# Editing a minibinder against a Maribacter response regulator receiver domain

The target is a response regulator receiver domain-containing protein from Maribacter.

Target sequence: MDNNIKVCVIDDDEVFQYTIFHTLQAHKTVDRIISFTDGAEAMTFFKENKDNHSILPDIIFLDVNMPVMDGYKFMDEYIDLIPKITKNITIYILSSSVDLVDFEKTKKIKEVTDYIIKPIRDTQLTKILAEL

Starting minibinder: QPFKGFYRFKIYLKDGKEFIFEVPKRAKSFKMELKKDSKGEKVLYAYRDGKPMPIWKSDEVIKVEEI

All structures here are computed rather than measured, as is every verdict on whether an edit strengthens, weakens or maintains binding.

## Design 1: L44A + R48I

L44A + R48I is predicted to be neutral against the reference, the best design so far, which here remains the starting sequence. Binder position 44 has no persistent target contact with either residue. Isoleucine at 48 gives up arginine's salt bridge to target E14, suggesting that this ion pair contributes little here.

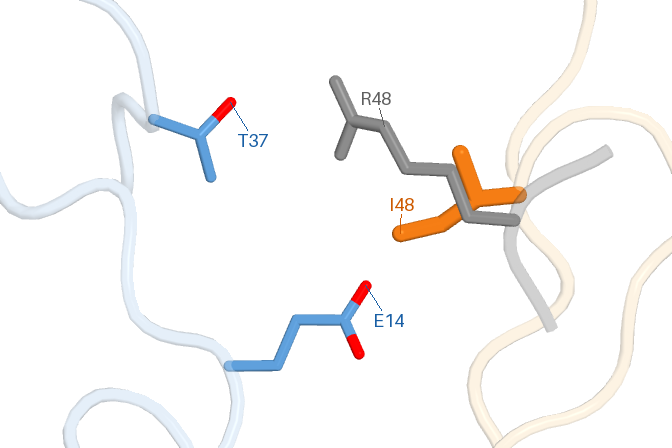
R48I near target E14 and T37, with the old side chain gray, the new one orange and target residues blue. In every panel, a dashed line is a polar contact in that particular model; the text follows the consensus of the predictions, so the two can differ.

## Design 2: F19Y + E22K

F19Y + E22K ranks lower and is discarded. In the reference, binder F19 lies against target F21, Q25, D31 and I33, while binder E22 forms a salt bridge with target R32. The variant cannot be placed reliably, so explanations are tentative: tyrosine may bury a hydroxyl, and lysine may repel the arginine.

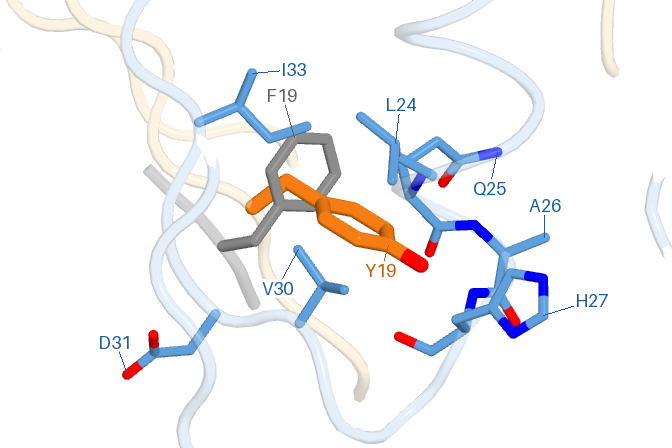
F19Y overlaid on the reference pose, near target Q25, V30, D31 and I33.

## Design 3: F3L + R26K

F3L + R26K is predicted to stabilize the complex and becomes the reference. Leucine at binder position 3 keeps the contact with target F45 and adds target I55. Lysine at 26 still touches target E41, but its salt bridge moves to target D38. Either a better hydrophobic fit or the new charge pairing could be responsible.

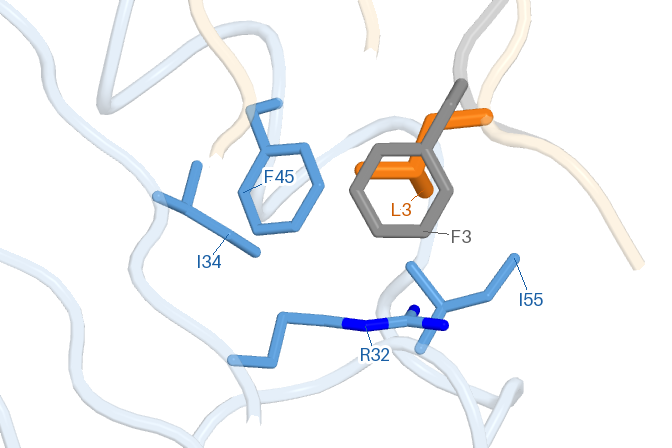
F3L with target R32, I34, F45 and I55.

## Design 4: F19L + F21Y

Predicted binding is stronger with F19L + F21Y, and both edits are carried forward. Binder L19 retains the phenylalanine's partners and adds target V30 and R32, perhaps because a branched side chain settles more closely. Binder Y21 preserves the ring's contacts with target F21, I33 and S35 and gains a hydrogen bond to that serine.

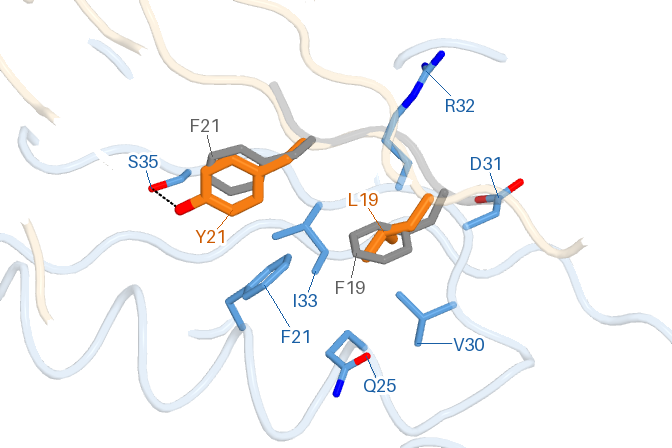
F19L and F21Y with target F21, Q25, V30, D31, R32, I33 and S35.

## Design 5: Y21V + P24T

Y21V + P24T ranks far lower and is dropped. Valine at binder position 21 reaches only target F21, losing target I33 and S35. Threonine at 24 keeps proline's contacts and adds a hydrogen bond to target E41, so the space left by the missing ring is the likelier cause.

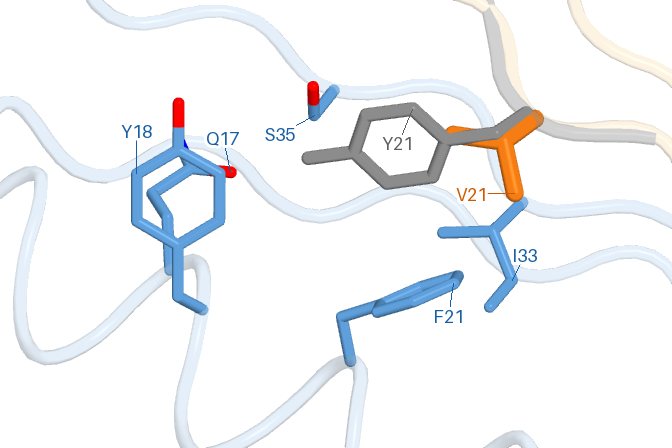
Y21V with target Q17, Y18, F21, I33 and S35.

## Design 6: D15L + A46K

D15L + A46K is predicted to be deleterious, leaving the reference unchanged. Binder position 15 loses its salt bridge to target K28, while position 46 trades contact with target Y18 for a salt bridge to target E14. Hydrogen bonds from binder Y21 and R48 also disappear, so the long lysine may disturb its surroundings.

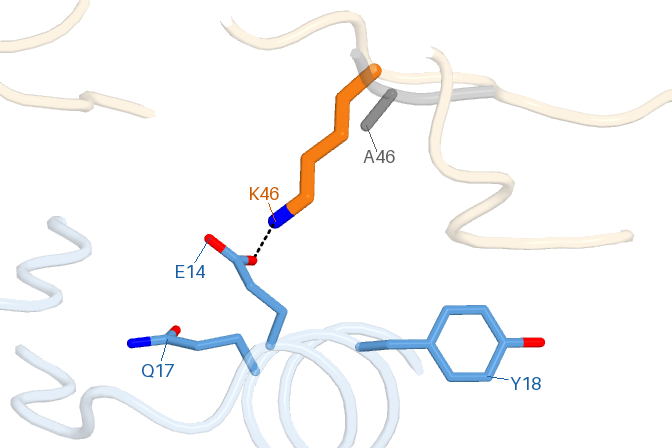
A46K with target E14, Q17 and Y18.

## Design 7: L19F + E60D

With L19F + E60D the binder is less likely to bind, by the model, and the reference stands. Restoring phenylalanine at binder position 19 removes the contacts with target V30 and R32, and contacts around target Y18 rearrange. Position 60 has no lasting target contact in either form, which points to leucine as the better fit at 19.

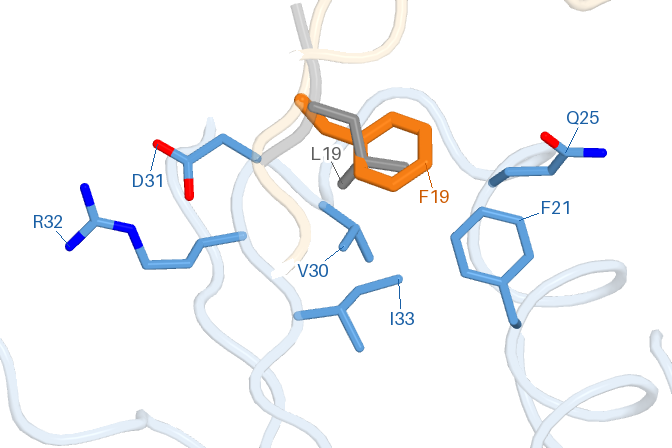
L19F with target F21, Q25, V30, D31, R32 and I33.

## Design 8: D15A + K17R + P24Y

D15A + K17R + P24Y is predicted to be beneficial and becomes the reference. Binder K17 hydrogen-bonds to the backbone of target K28, whereas arginine, with more donors, reaches the backbone of target Q25, H27 and V30. Binder Y24 keeps the contacts with target F36 and E41 and adds a backbone hydrogen bond with target S35, plausibly using the amide hydrogen that proline lacks. The set succeeds although binder A15 forfeits the salt bridge to target K28.

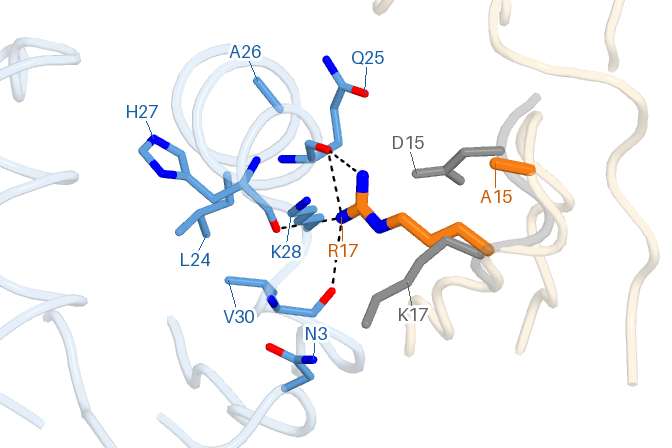
K17R and D15A with target Q25, H27, K28 and V30.

## Design 9: Y21D + E22F + I55F

Y21D + E22F + I55F is predicted to destabilize the complex greatly and is rejected. No dependable binding mode emerges. The edits put a charge where binder Y21 meets target F21 and I33, remove the acidic partner of target R32, and enlarge binder I55 beside target Y18 and F21. Any of these could contribute.

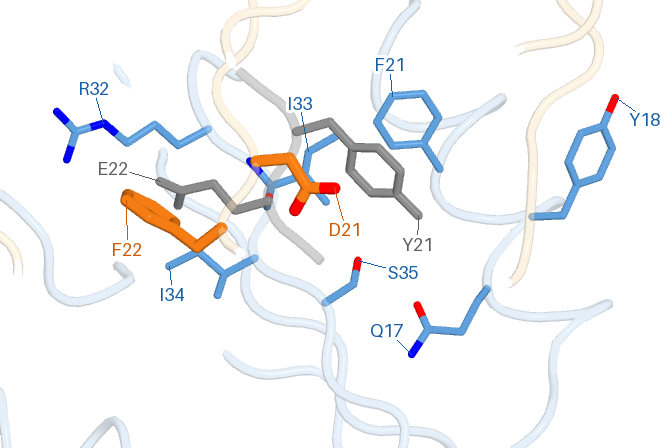
E22F and Y21D with target Y18, F21, R32, I33 and S35.

## Design 10: R17F + Y21E

Predicted binding is much weaker for R17F + Y21E, which is set aside. The modelled placement is uncertain, but phenylalanine cannot make binder R17's side-chain hydrogen bonds to the target backbone. Glutamate at 21 probably also suits the nonpolar surface of target F21 and I33 poorly.

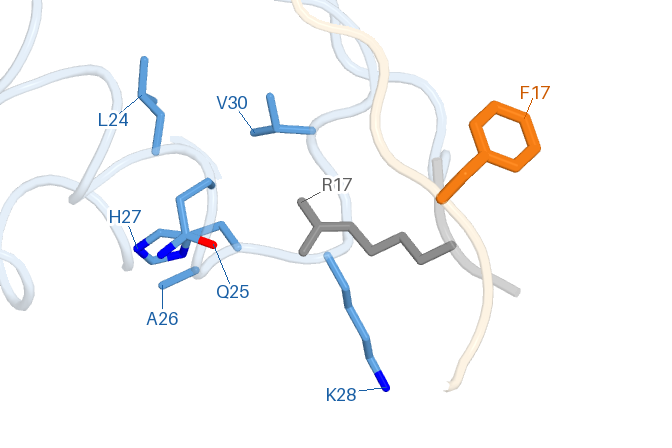
R17F superimposed on the reference pose, near target Q25, H27, K28 and V30.

## Design 11: I20Y + A27S

I20Y + A27S ranks higher and is adopted as the reference. Binder Y20, like isoleucine, rests against target R32 and makes backbone hydrogen bonds with target D31 and I33; position 27 has no sustained target contact before or after. Elsewhere, binder P2 reaches target I55 and binder K26 gains a salt bridge to target E41. An aromatic ring may suit the neighbouring arginine, but the edited residues' contacts do not explain the gain.

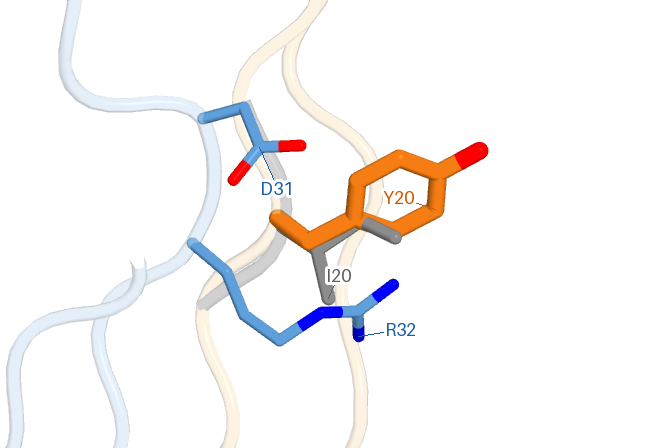
I20Y with target D31 and R32.

## Design 12: A15D + Y24P

A15D + Y24P restores two starting residues, is predicted to be deleterious and is not kept. Binder D15 only grazes target K28, and binder P24 loses the backbone hydrogen bond with target S35. Since binder R17 remains, the earlier gain probably does not come from that arginine alone.

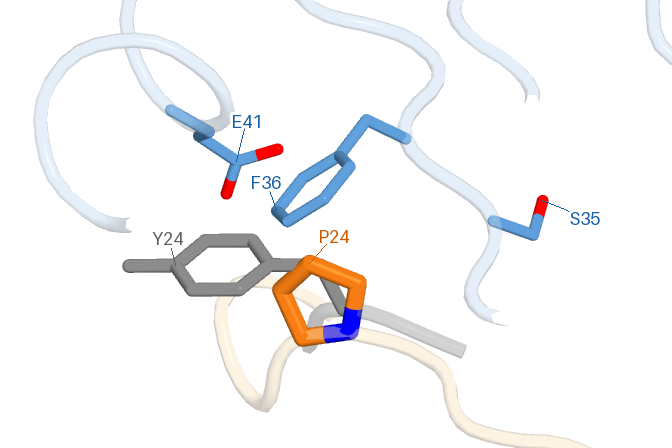
Y24P with target S35, F36 and E41.

## Design 13: P2I + L19Q + E22R

P2I + L19Q + E22R is far less likely to bind, by the model, and is discarded. Without a trustworthy structure, the effect on binder position 2's contact with target I55 is unknown. Glutamine puts a polar amide in binder L19's largely hydrophobic site, and arginine at 22 would face the like charge of target R32.

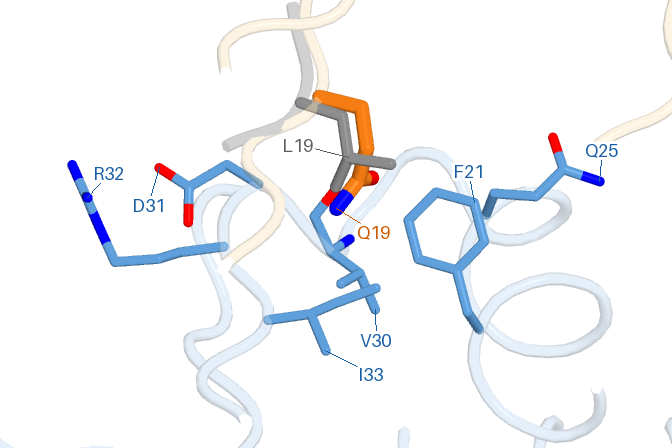
L19Q laid over the reference pose, near target F21, Q25, V30 and I33.

## Design 14: R8T + Y12T

R8T + Y12T leaves predicted binding about the same, so the reference is retained. Threonine at binder position 8 removes a positive charge close to target R32, while position 12 has no regular target contact either way. The apparent repulsion may be mild, perhaps because solvent screens it.

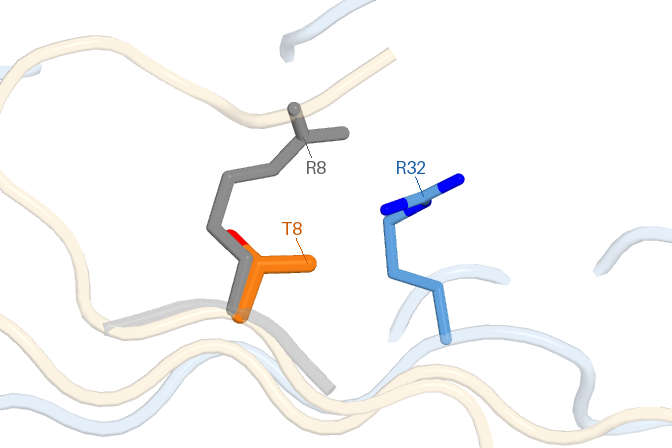
R8T beside target R32.

## Design 15: F6Y + L44T

F6Y + L44T is predicted to destabilize the complex severely and is dropped. Binder F6 sits against target I34, F36 and F45, but tyrosine holds none of these contacts. Binder position 44 also loses the contact it now has with target F21. Because L44A was tolerated in an earlier background, a hydroxyl in the hydrophobic patch at 6 is the stronger suspect, though it is not tested alone.

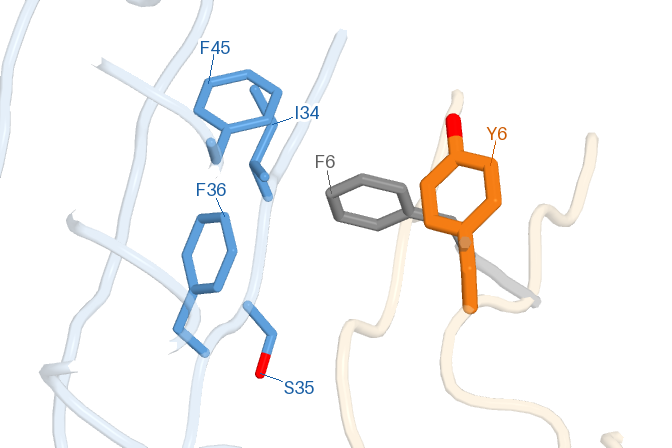
F6Y with target I34, S35, F36 and F45.

## Design 16: P2D + V23F

P2D + V23F ranks lower and is not adopted. Binder V23 only brushes target S35, whereas phenylalanine engages both that serine and target Y18. However, aspartate at binder position 2 nearly loses target I55, and binder K26 loses its salt bridge to target E41. The larger ring may gain contacts at the cost of shifting the binder.

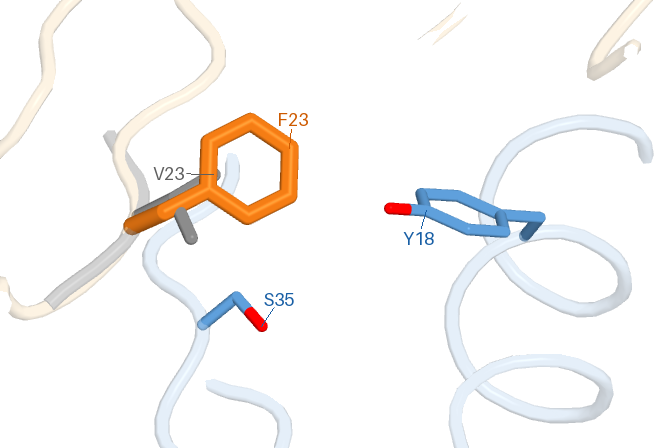
V23F with target Y18 and S35.

## Design 17: L3K + Y24I

Predicted binding is far weaker with L3K + Y24I, and the reference stays. Lysine at binder position 3 leaves hydrophobic target I55 for glancing contacts with target E48 and N49. Binder I24 keeps the backbone bond with target S35 and the contact with target F36, but loses target E41. Both edits plausibly loosen this end of the interface.

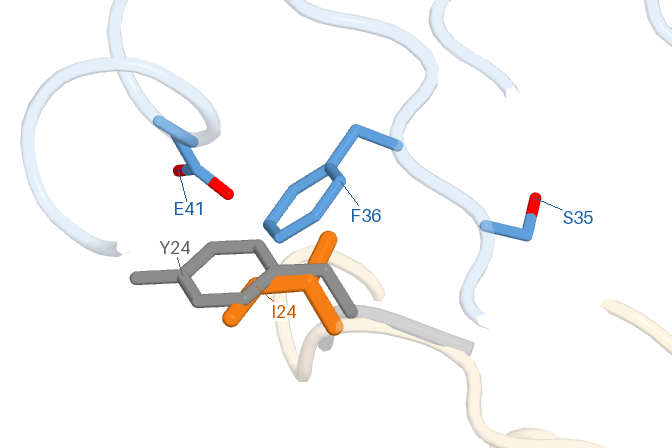
Y24I with target S35, F36 and E41.

## Design 18: Y24I + R48W

Y24I + R48W is predicted to be strongly deleterious and is rejected. Here binder I24 retains all of tyrosine's partners, while binder W48 exchanges the salt bridge to target E14 for contacts with target E14, Q17 and T37. The contacts alone do not account for so large a drop. Tryptophan may be too bulky, but both poor results with Y24I suggest that the ring at 24 matters beyond the backbone bond.

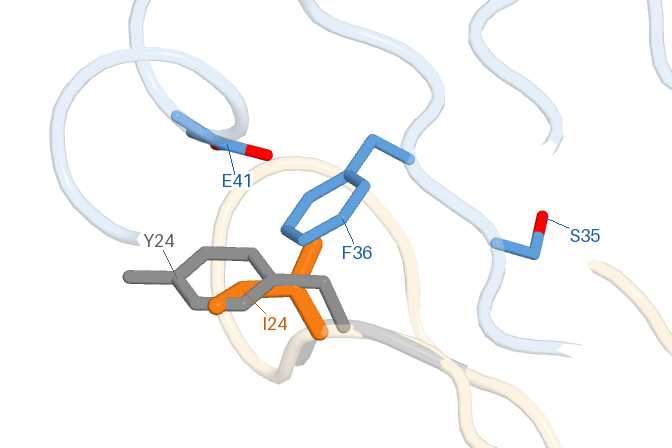
Y24I beside target S35, F36 and E41.

## Design 19: L19F + Y21D + F30L

L19F + Y21D + F30L ranks lower and is not carried forward. Binder F19 matches leucine's partners this time, but binder D21 loses target I33 and binder L30 scarcely reaches target Y18. Removing two aromatic rings probably thins the hydrophobic interface, although the triple edit hides each one's share.

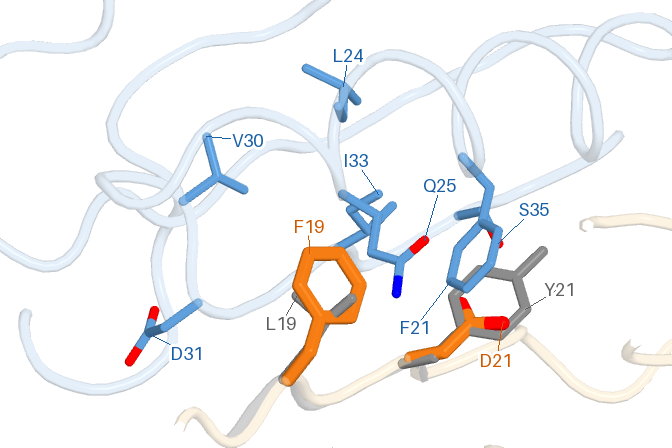
L19F and Y21D with target F21, Q25, V30, I33 and S35.

## The final design and what the target wants

Design 11 is the best overall, ranking far above the start with a confidently predicted interface. It carries F3L + D15A + K17R + F19L + I20Y + F21Y + P24Y + R26K + A27S.

Final minibinder: QPLKGFYRFKIYLKAGRELYYEVYKKSKSFKMELKKDSKGEKVLYAYRDGKPMPIWKSDEVIKVEEI

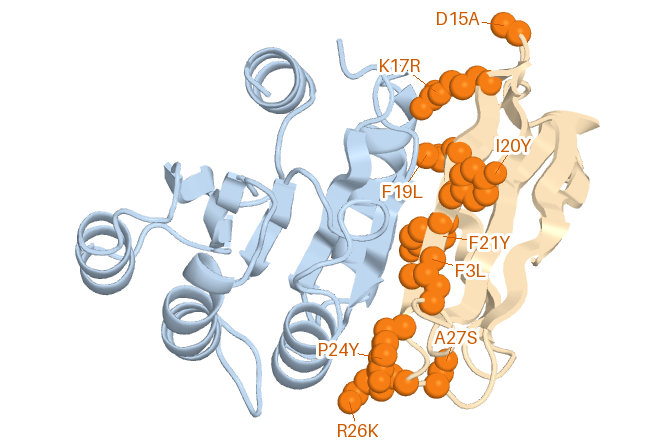
The final complex, with the target pale blue, the binder pale orange and side chains that differ from the start as orange spheres.

The predictions favor a binder strand that pairs through its backbone, at positions 20, 22 and 24, with target D31, I33 and S35. Along it, they favor leucine at 19 and an aromatic ring at 21 against target F21 and I33, tyrosine at 20 and glutamate at 22 beside target R32, and tyrosine at 24 against target F36 and E41. At its ends, binder R17 meets the target backbone and binder K26 pairs with target D38 and E41.

Hydrophobic contacts flank this strand. Binder F6 covers target I34, F36 and F45, binder P2 and L3 meet target I55, and binder F30, A46, I55 and W56 line the target helix carrying Y18 and F21. The salt bridges from binder positions 15 and 48 appear dispensable.

Because the edits come in groups, individual preferences remain inferences. The predictions disfavor designs with polar replacements at binder positions 6 or 19, charges at 2, 3 or 46, small or acidic residues at 21, loss of the acid at 22, or loss of the ring at 24.